Client: How does a small binder hold a strand-rich face where greasy valines and aromatic rings sit among lysines and aspartates? Oily side chains suit the first group, charged ones the second, and the two lie close together. The target is a PLAT/LH2 domain-containing protein, possibly just one domain of it.
Target sequence: MKNISKLLSLALVLSLLFSCKKDSETTPSKSGKTAKFTITANGVNSTDDYVSFVIVGGDTKGTKTIWKVNGVTRNNEAAISLGKDDFTGSTKTYVIETVLPVDVISASAQCINFNASYQISYKAEIDGKVVTNDDGVTVDVNKDYTHQFDY
Starting design, a 72-residue minibinder: MSLKELVKEIFEEIFKEGKEALKKGEPGKKIFFFYEDGKAYAIIVEFNPDKGITFEIIEVDDDNFEEILERL

The predicted pose of the binder on its target:
């Protein structure tokens, strides 16, 4: 319902006045985490395939350059978003790695099929250890791949 | 609220509305604001059939605040 979207926008403006304020502490907890995500999607082709992976990283210092994707640093992109267009060309696998230790490592996957099926794989390594490894998941009209990951 | 907590709440919200919006053919956009280390930020979330859910974090200042709201 369109009125819900406007209500959420109003709440977001008000939350600017009450947003999270920081880390006033000076404790040097530089024991942040590193991450490596390997995301593959095959068979993504048409108007009815919906693919979404979002990878968000952050430290306590406002660093905005967090990730490299397939070996290339993404400047000023603390969030990496992958969608259908990222998997319909020749590249089917994205390796997304931290370029520095971070405190926030979060991911969302929302993969839906309204017609023809496709397959995805999602692997997360935190500090060199595999913590999620969903390999060869078929997404079809009766089976979404929908997950919120917090590392 | 910390960035981690805000991102978690945003993901919960977009899972509910994004899937339903896509089933209805209604792409949408949301903007979230937060402060961290004395700076204001906006998170712009868009539901796009070709790009998926896009998530953009922008530093907000007096020069760009109205521009950011107009993207809604």
């Amino acid at each position: 319902m369109k009125n819900i979207s406007k209500l959420l926008s109003l709440a977001l403006v008000l939350s600017l006045l009450f947003s999270c304020k920081k880390d006033s502490e000076t404790t040097p907890s530089k024991s942040g985490k590193t991450a490596k995500f390997t995301i593959t999607a095959n068979g993504v082709n048409s108007t009815d395939d919906y693919v979404s992976f979002v990878i968000v990283g952050g430290d306590t210092k406002g660093t905005k350059t967090i990730w490299k994707v397939n070996g290339v640093t993404r400047n000023n992109e603390a969030a990496i978003s992958l969608g259908k267009d990222d998997f319909t060309g020749s590249t089917k696998t994205y390796v997304i790695e931290t370029v520095l230790p971070v405190d926030v490592i979060s991911a969302s996957a929302q993969c839906i099929n309204f017609n023809a099926s496709y397959q995805i794989s999602y692997k997360a390594e935190i500090d060199g250890k595999v913590v999620t490894n969903d390999d060869g998941v078929t997404v079809d009209v009766n089976k979404d791949y929908t997950h919120q990951f917090d590392y | 609220m910390s960035l981690k907590e805000l991102v978690k709440e945003i993901f919960e919200e977009i899972f509910k509305e994004g899937k339903e919006a896509l089933k209805k053919g209604e792409p949408g956009k949301k903007i979230f604001f937060f402060y961290e280390d004395g700076k204001a930020y906006a998170i712009i979330v868009e539901f796009n059939p070709d790009k998926g859910i896009t998530f953009e974090i922008i530093e907000v200042d007096d020069d760009n605040f109205e521009e950011i709201l107009e993207r809604l």

Consultant: The starting design answers with two kinds of contact. On its first helix, L3, V7 and F11 lay greasy side chains against target V104, V54 and V56, and F15 reaches target H147 and Q148. On its second helix, L22 rests on target Y50, while K19 forms a salt bridge with target D144. Binder D50 pairs with target K84, and strand 3 of the binder hydrogen-bonds along the target's strands. Nothing here is measured: the structures are modelled, and the effect of each change is inferred from how a structure prediction model rates the interface.

Client: Is binding preserved, improved or reduced following F32→V + G52→N?

Consultant: Reduced, by prediction. F32, on strand 1, has no steady target contact, and G52, on strand 3, only skims target Y50, V51, S52 and G83. The model can't place the variant with confidence, so there are no new contacts to read. Asparagine may be too bulky where glycine has no side chain, but the pair can't be separated. The working design keeps F32 and G52.

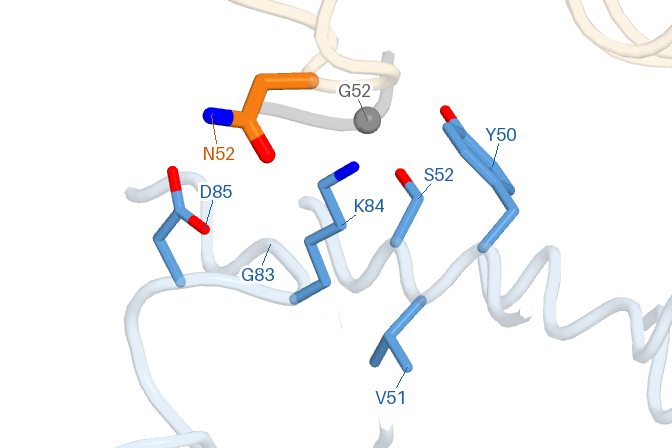
Close-up of G52→N, with the old side chain in gray, the new one in orange and target residues Y50, V51, S52, G83, K84 and D85 in blue. Each close-up shows one of several predicted models, with close polar atoms joined by dashes; the description keeps to bonds found in a majority of the models.

Client: Next, L3→Q + K51→R. Does this pair make the binder stick better to the target?

Consultant: No, it is predicted to make binding worse. L3, on helix 1, packs against target V104; K51, on strand 3, lies loosely near target V51, L82, G83, K84 and D85. The variant has no reliable pose. A likely factor is that glutamine is polar and a poorer match for a valine than leucine is, while K51→R at least keeps its positive charge. Still, the two swaps are tested only together, and neither is kept.

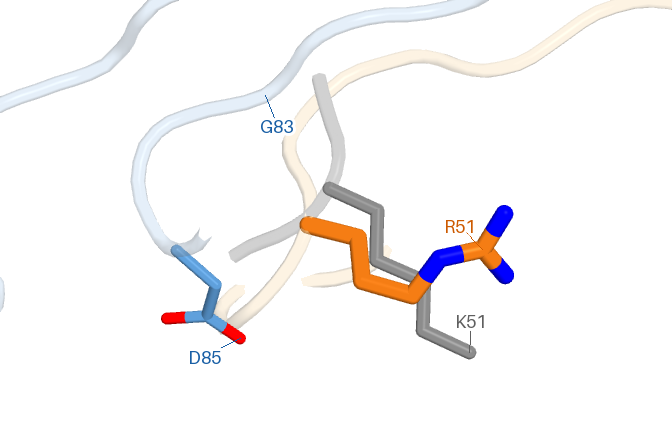
Close-up of K51→R, with target residues G83 and D85.

Client: After F33→L, does the binder bind the target more or less avidly?

Consultant: Apparently neither; predicted binding looks about the same. F33, on strand 1, sits loosely by target L12, S15 and L16. L33 packs on target L14 instead, while the pose shifts and Y35 loses its backbone hydrogen bond to target S19. Both side chains are greasy, which probably explains the tolerance. With no gain, F33 stays.

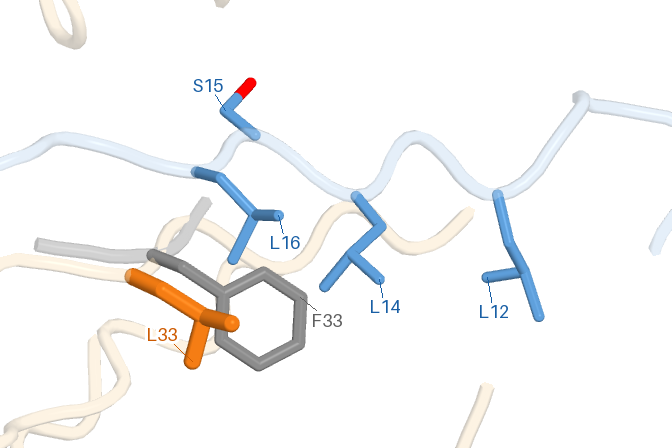
Close-up of F33→L, with target residues L12, L14, S15 and L16.

Client: Does T54→E impair binding of this binder to the target?

Consultant: Yes, binding is predicted to be impaired. T54, on strand 3, packs its small side chain on target S81. With glutamate there, the model no longer settles on a trustworthy pose. Glutamate is larger and charged, and that probably suits this close contact with a small serine badly. T54 stays.

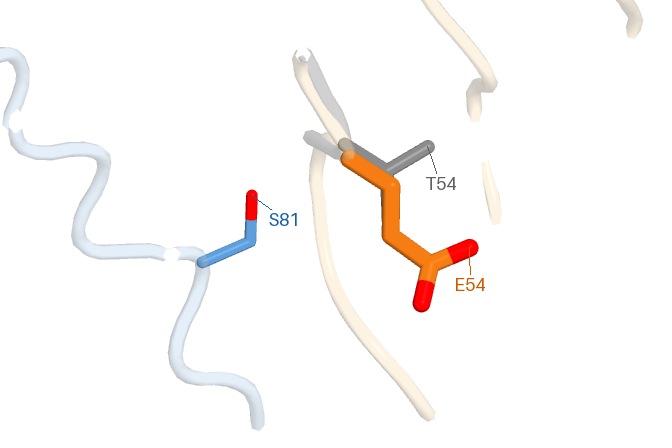
Close-up of T54→E, with target residue S81.

Client: What is the expected binding outcome of K4→E, which reverses a charge on helix 1?

Consultant: Probably unchanged binding. K4 packs on target V104 but sits near target K33, a like charge. E4 still packs on V104, yet now lies near target D150, again a like charge. One repulsion seems to be traded for another. The pose also shifts, and contacts from L3 to target V104 and from F15 to target H147 and Q148 disappear. K4 stays.

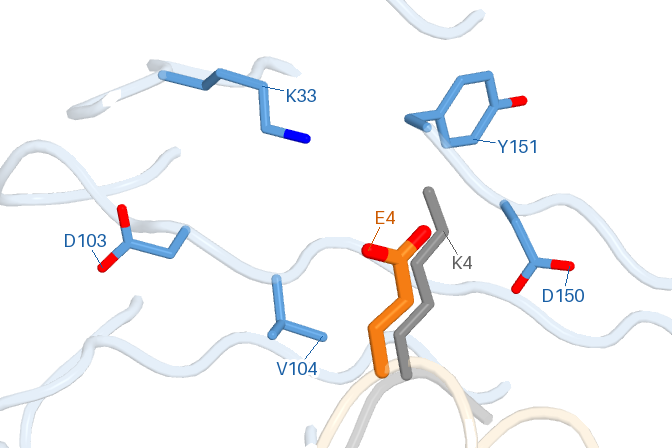
Close-up of K4→E, with target residues K33, D103, V104, D150 and Y151.

Client: Does the F11→L + D50→E variant bind the target more tightly than the working design does?

Consultant: No, less tightly, by prediction. F11, in the middle of helix 1, packs on target V54, V56, S106, A107, S108 and Q148. D50, in a loop, has a salt bridge with target K84 and backbone hydrogen bonds to target K84 and D85. The variant's pose is too uncertain to show what replaces these. Leucine is smaller than phenylalanine and may cover less of that surface, but the blame can't be divided between the swaps. Both original residues stay.

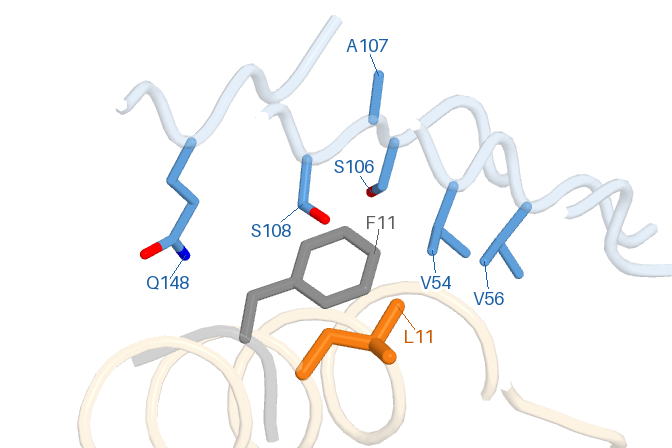
Close-up of F11→L, with the variant laid onto the earlier design's pose and target residues V54, V56, S106, A107, S108 and Q148 drawn.

Client: Is binding preserved, improved or reduced with K29→R + F32→Q, both on strand 1?

Consultant: Reduced, the model predicts. Neither K29 nor F32 has a steady target contact, and the variant has no dependable pose, so the contacts don't explain the drop. Position 32 has now been changed twice, each time with a partner and each time for the worse. That is a reason for caution there, not proof. K29 and F32 remain.

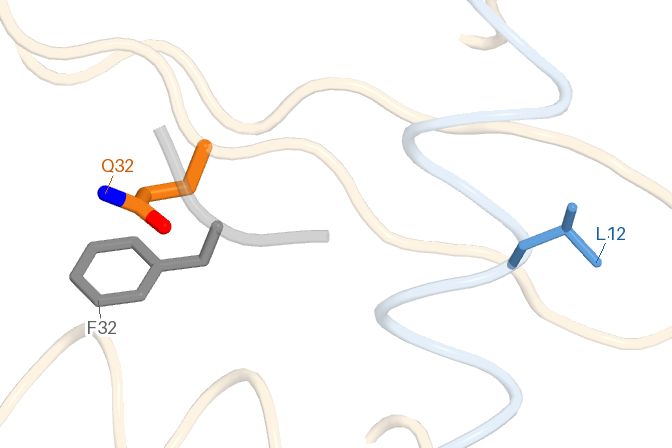
Close-up of F32→Q, with target residue L12.

Client: Now a small trim on helix 2, L22→V. Does it make the binder stick better to the target?

Consultant: Yes, it is predicted to improve binding by a large margin. L22 packs on target Y50, and so does V22, so the greasy contact survives in a smaller side chain. The pose shifts: K19 now also packs on target D144, F33 on target V13 and Y35 on target L17, though Y35 loses its backbone hydrogen bond to target S19. A slimmer side chain may let the helix settle better. V22 is carried forward in the working design.

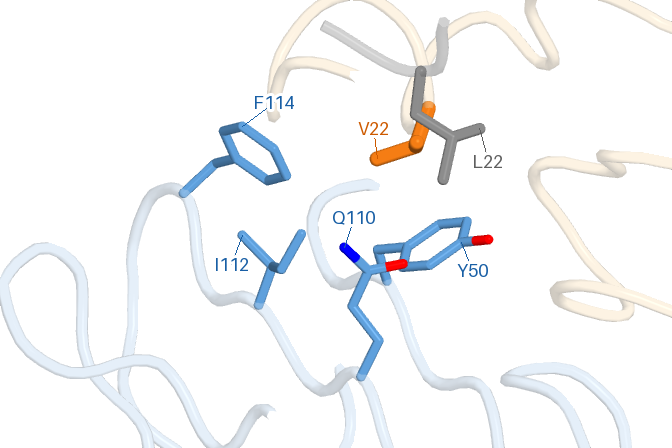
Close-up of L22→V, with target residues Y50, Q110, I112 and F114.

Client: With V22 in place, does F11→M + I53→T leave the binder more or less avid?

Consultant: Far less avid, by prediction. F11 packs on target V54, A107, S108 and Q148 in this design; M11 keeps only Q148. I53, on strand 3, packs on target V54 and makes a backbone hydrogen bond to target S52. T53 gains hydrogen bonds to target Y50 and S52 but loses the packing on V54. L3 and K4 also leave target V104, and V7 leaves target V56. Lost greasy contact probably outweighs the new polar bonds, though the two swaps aren't separated. F11 and I53 stay.

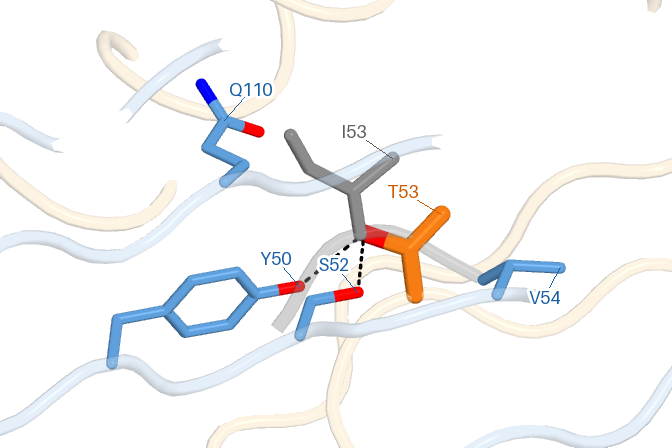
Close-up of I53→T, with target residues Y50, S52, V54 and Q110.

Client: Does L6→I, on helix 1, impair binding to the target?

Consultant: Yes, predicted binding is impaired. Neither L6 nor I6 touches the target steadily, so any effect is indirect. The pose shifts: V22 gains target F114 and F47 gains target Y50, while K19 loses its packing on target D144, F33 leaves target V13 and Y35 leaves target L17. That mixed exchange doesn't explain the result. L6 stays.

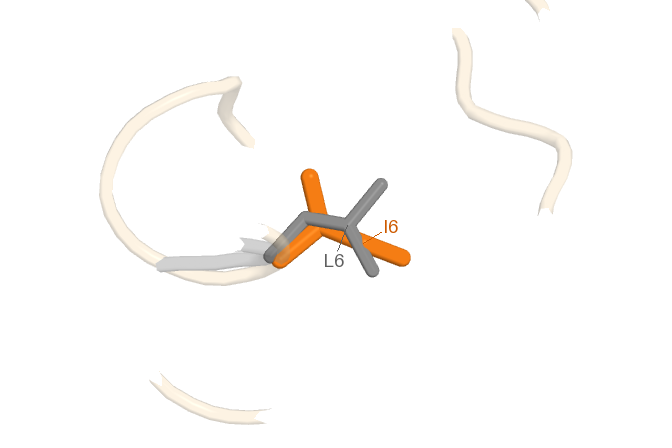
Close-up of L6→I, where no target residue is close enough to be drawn.

Client: What is the expected outcome of K23→L, a greasy residue for a charged one on helix 2?

Consultant: Probably much diminished binding. K23 packs on target F114, and L23 does the same, so the direct contact doesn't account for the loss. Elsewhere V22 also reaches F114, but L3 leaves target V104, K19 loses its packing on target D144, and K4 again nears target K33, a like charge. Extra grease at position 23 evidently buys nothing in the model. K23 stays.

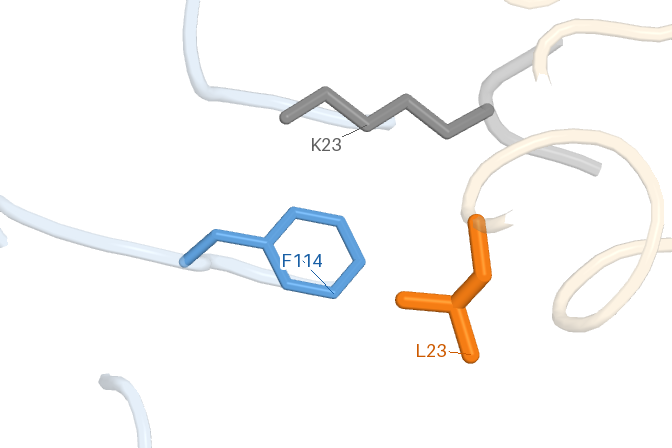
Close-up of K23→L, with the old binder laid onto the new pose and target residue F114 drawn.

Client: Does the F11→R variant bind more tightly than the working design does?

Consultant: No, far less tightly, by prediction. This swap stands alone, so the result belongs to position 11. F11 packs on target V54, A107, S108 and Q148; with R11 the model has no clear idea of how the binder sits. A positive charge probably fits poorly where an aromatic ring lies against a valine and an alanine. F11 stays.

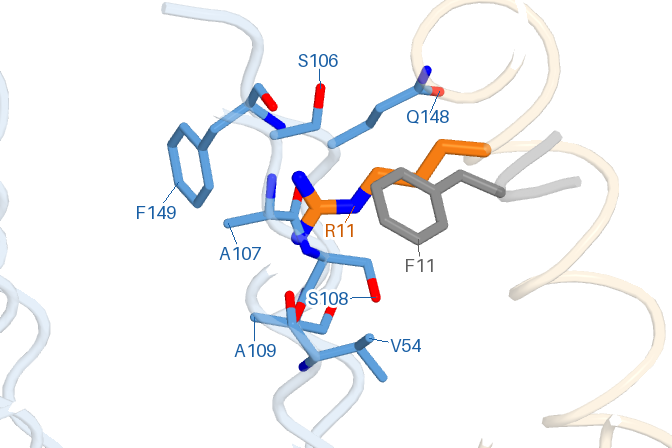
Close-up of F11→R, with the variant laid onto the earlier design's pose and target residues V54, S106, A107, S108, A109, Q148 and F149 drawn.

Client: Is binding preserved, improved or reduced following V22→K?

Consultant: Strongly reduced, by prediction. K22 touches more of the target than V22 does, packing on D48, Y50 and F114, but it also comes near target K84, a like charge. K19 loses target F114 and D144, and F33 leaves target V13. The repulsion and the loss of a compact greasy side chain are plausible causes. V22 stays.

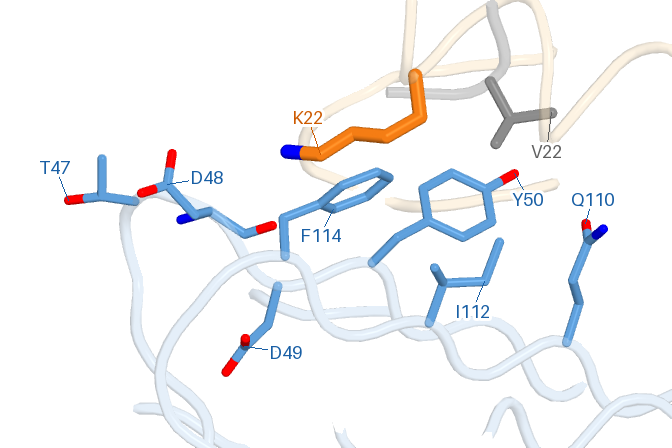
Close-up of V22→K, with target residues T47, D48, D49, Y50, Q110, I112 and F114.

Client: Moving to the binder's strand 2 and a nearby loop, does Y41→D + D62→S make the binder stick better?

Consultant: Yes, it is predicted to improve binding. Y41 merely grazes target G62, whereas D41 forms a salt bridge with target K64. Position 62 has no steady contact before or after. The pose shifts too: K19 gains a hydrogen bond to the backbone of target V141, V22 reaches target F114 and F47 reaches target Y50, while F11 gives up target A107 and Q148. The opposite charges at D41 and K64 probably help, but S62's share is unknown. Both swaps join V22 in the working design.

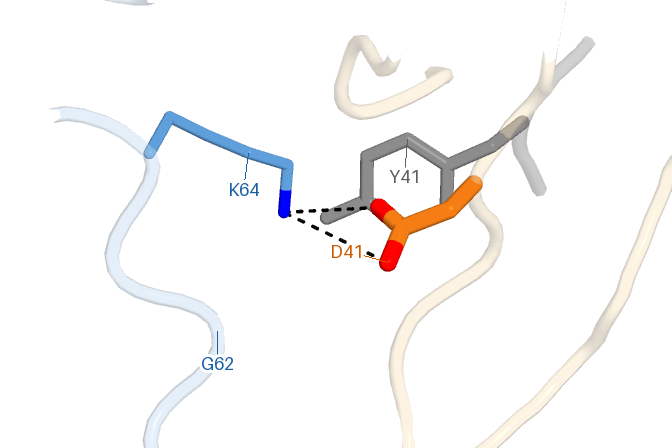
Close-up of Y41→D, with target residues G62 and K64.

Client: After G28→N + D37→N, is the binder more or less avid?

Consultant: Much less avid, by prediction. G28 has no steady contact, nor does N28. D37, in a loop, is only marginally near target T60, and N37 gains a hydrogen bond to T60's backbone. F11 also gains target S106, A107 and Q148, while D50 no longer packs on target K84. On balance the contacts look richer, so they don't explain the fall. G28 and D37 stay.

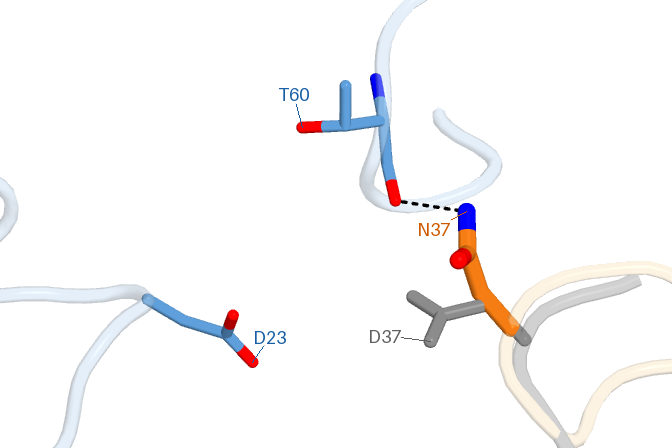
Close-up of D37→N, with target residues D23 and T60.

Client: Does G18→E, in the loop between the helices, impair binding?

Consultant: Yes, severely, by prediction. G18 touches nothing steadily. E18 hydrogen-bonds to target Y50 and S52 and packs on target Y50 and Q110, yet the pose shifts: K4 leaves target V104, V7 leaves target V56 and F15 leaves target Q148. The new polar contacts probably cost more in greasy packing than they return. G18 stays.

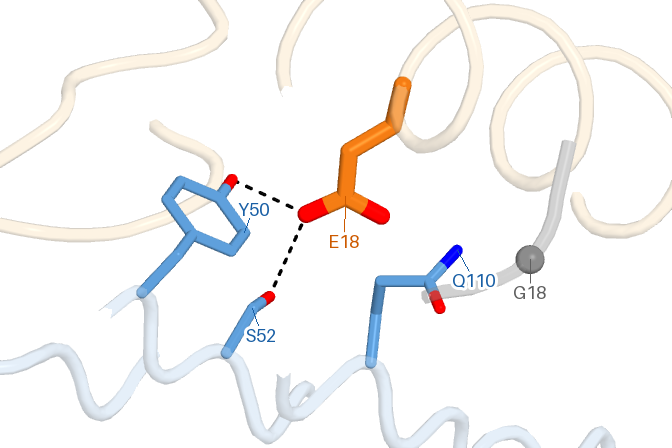
Close-up of G18→E, with the old binder laid onto the new pose and target residues Y50, S52 and Q110 drawn.

Client: What is the expected outcome of F32→W + D37→N?

Consultant: Probably diminished binding. W32, like F32, finds no steady target contact. N37 again hydrogen-bonds to the backbone of target T60, and F11 gains target V56, S106 and A107. Against that, K19 loses its hydrogen bond to the backbone of target V141, K23 leaves target F114 and D50 stops packing on target K84. Those losses may matter more, though neither swap is isolated. F32 and D37 stay.

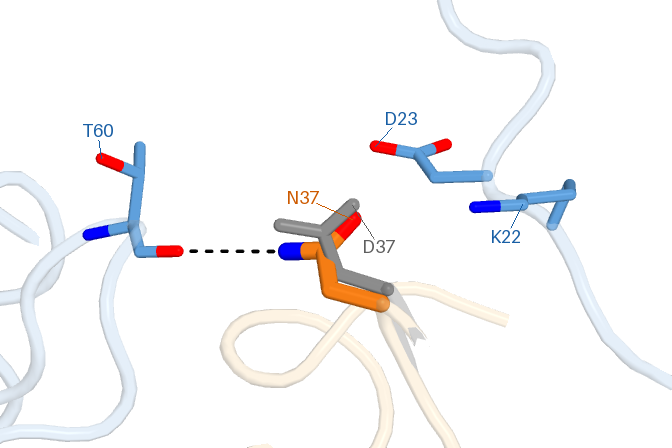
Close-up of D37→N, with target residues K22, D23 and T60.

Client: Which design stands as the overall best?

Consultant: The one carrying L22→V, Y41→D and D62→S, predicted to bind far better than the starting design.
Final design: MSLKELVKEIFEEIFKEGKEAVKKGEPGKKIFFFYEDGKADAIIVEFNPDKGITFEIIEVDSDNFEEILERL

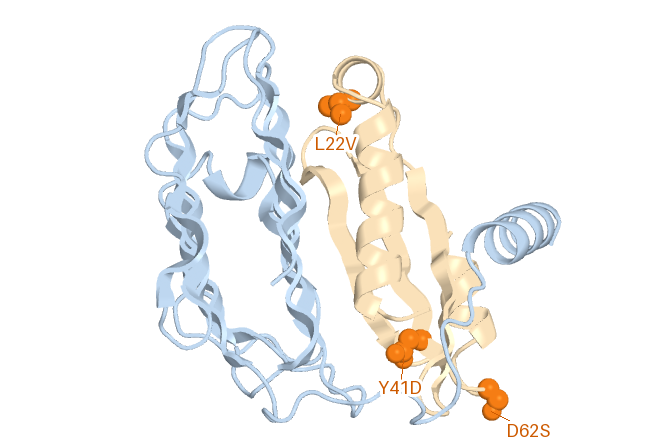
The whole final complex, with the target in pale blue, the binder in pale orange and the side chains that differ from the start as orange spheres.

Client: So what does this target want from a binder?

Consultant: The predictions favor a greasy helix 1 against the target's valines, with F11 at its center. Arginine there fails on its own, and leucine and methionine fail in company, so keep the aromatic ring. L3 and V7 belong to the same patch; the one polar swap at L3 came with a partner, so that evidence is weaker. On helix 2, position 22 wants a small greasy side chain: valine beats leucine, and lysine does badly. K23 should stay a lysine, and K19 is worth keeping for its salt bridge with target D144.

Around the edge, charge pays when it meets its opposite, as D50 does with target K84 and, probably, D41 with target K64. Strand 3 wants a small residue at T54, not glutamate, and I53 appears useful for its packing on target V54.

Avoid a side chain as large as glutamate at G18, and leave L6 alone even though it touches nothing. Positions 4 and 33 tolerated their one swap each in the starting design. Changes at 28, 32 and 37 came only in losing pairs, so their separate effects remain open. Above all, don't just count new bonds: several variants gain hydrogen bonds and are still predicted to bind worse.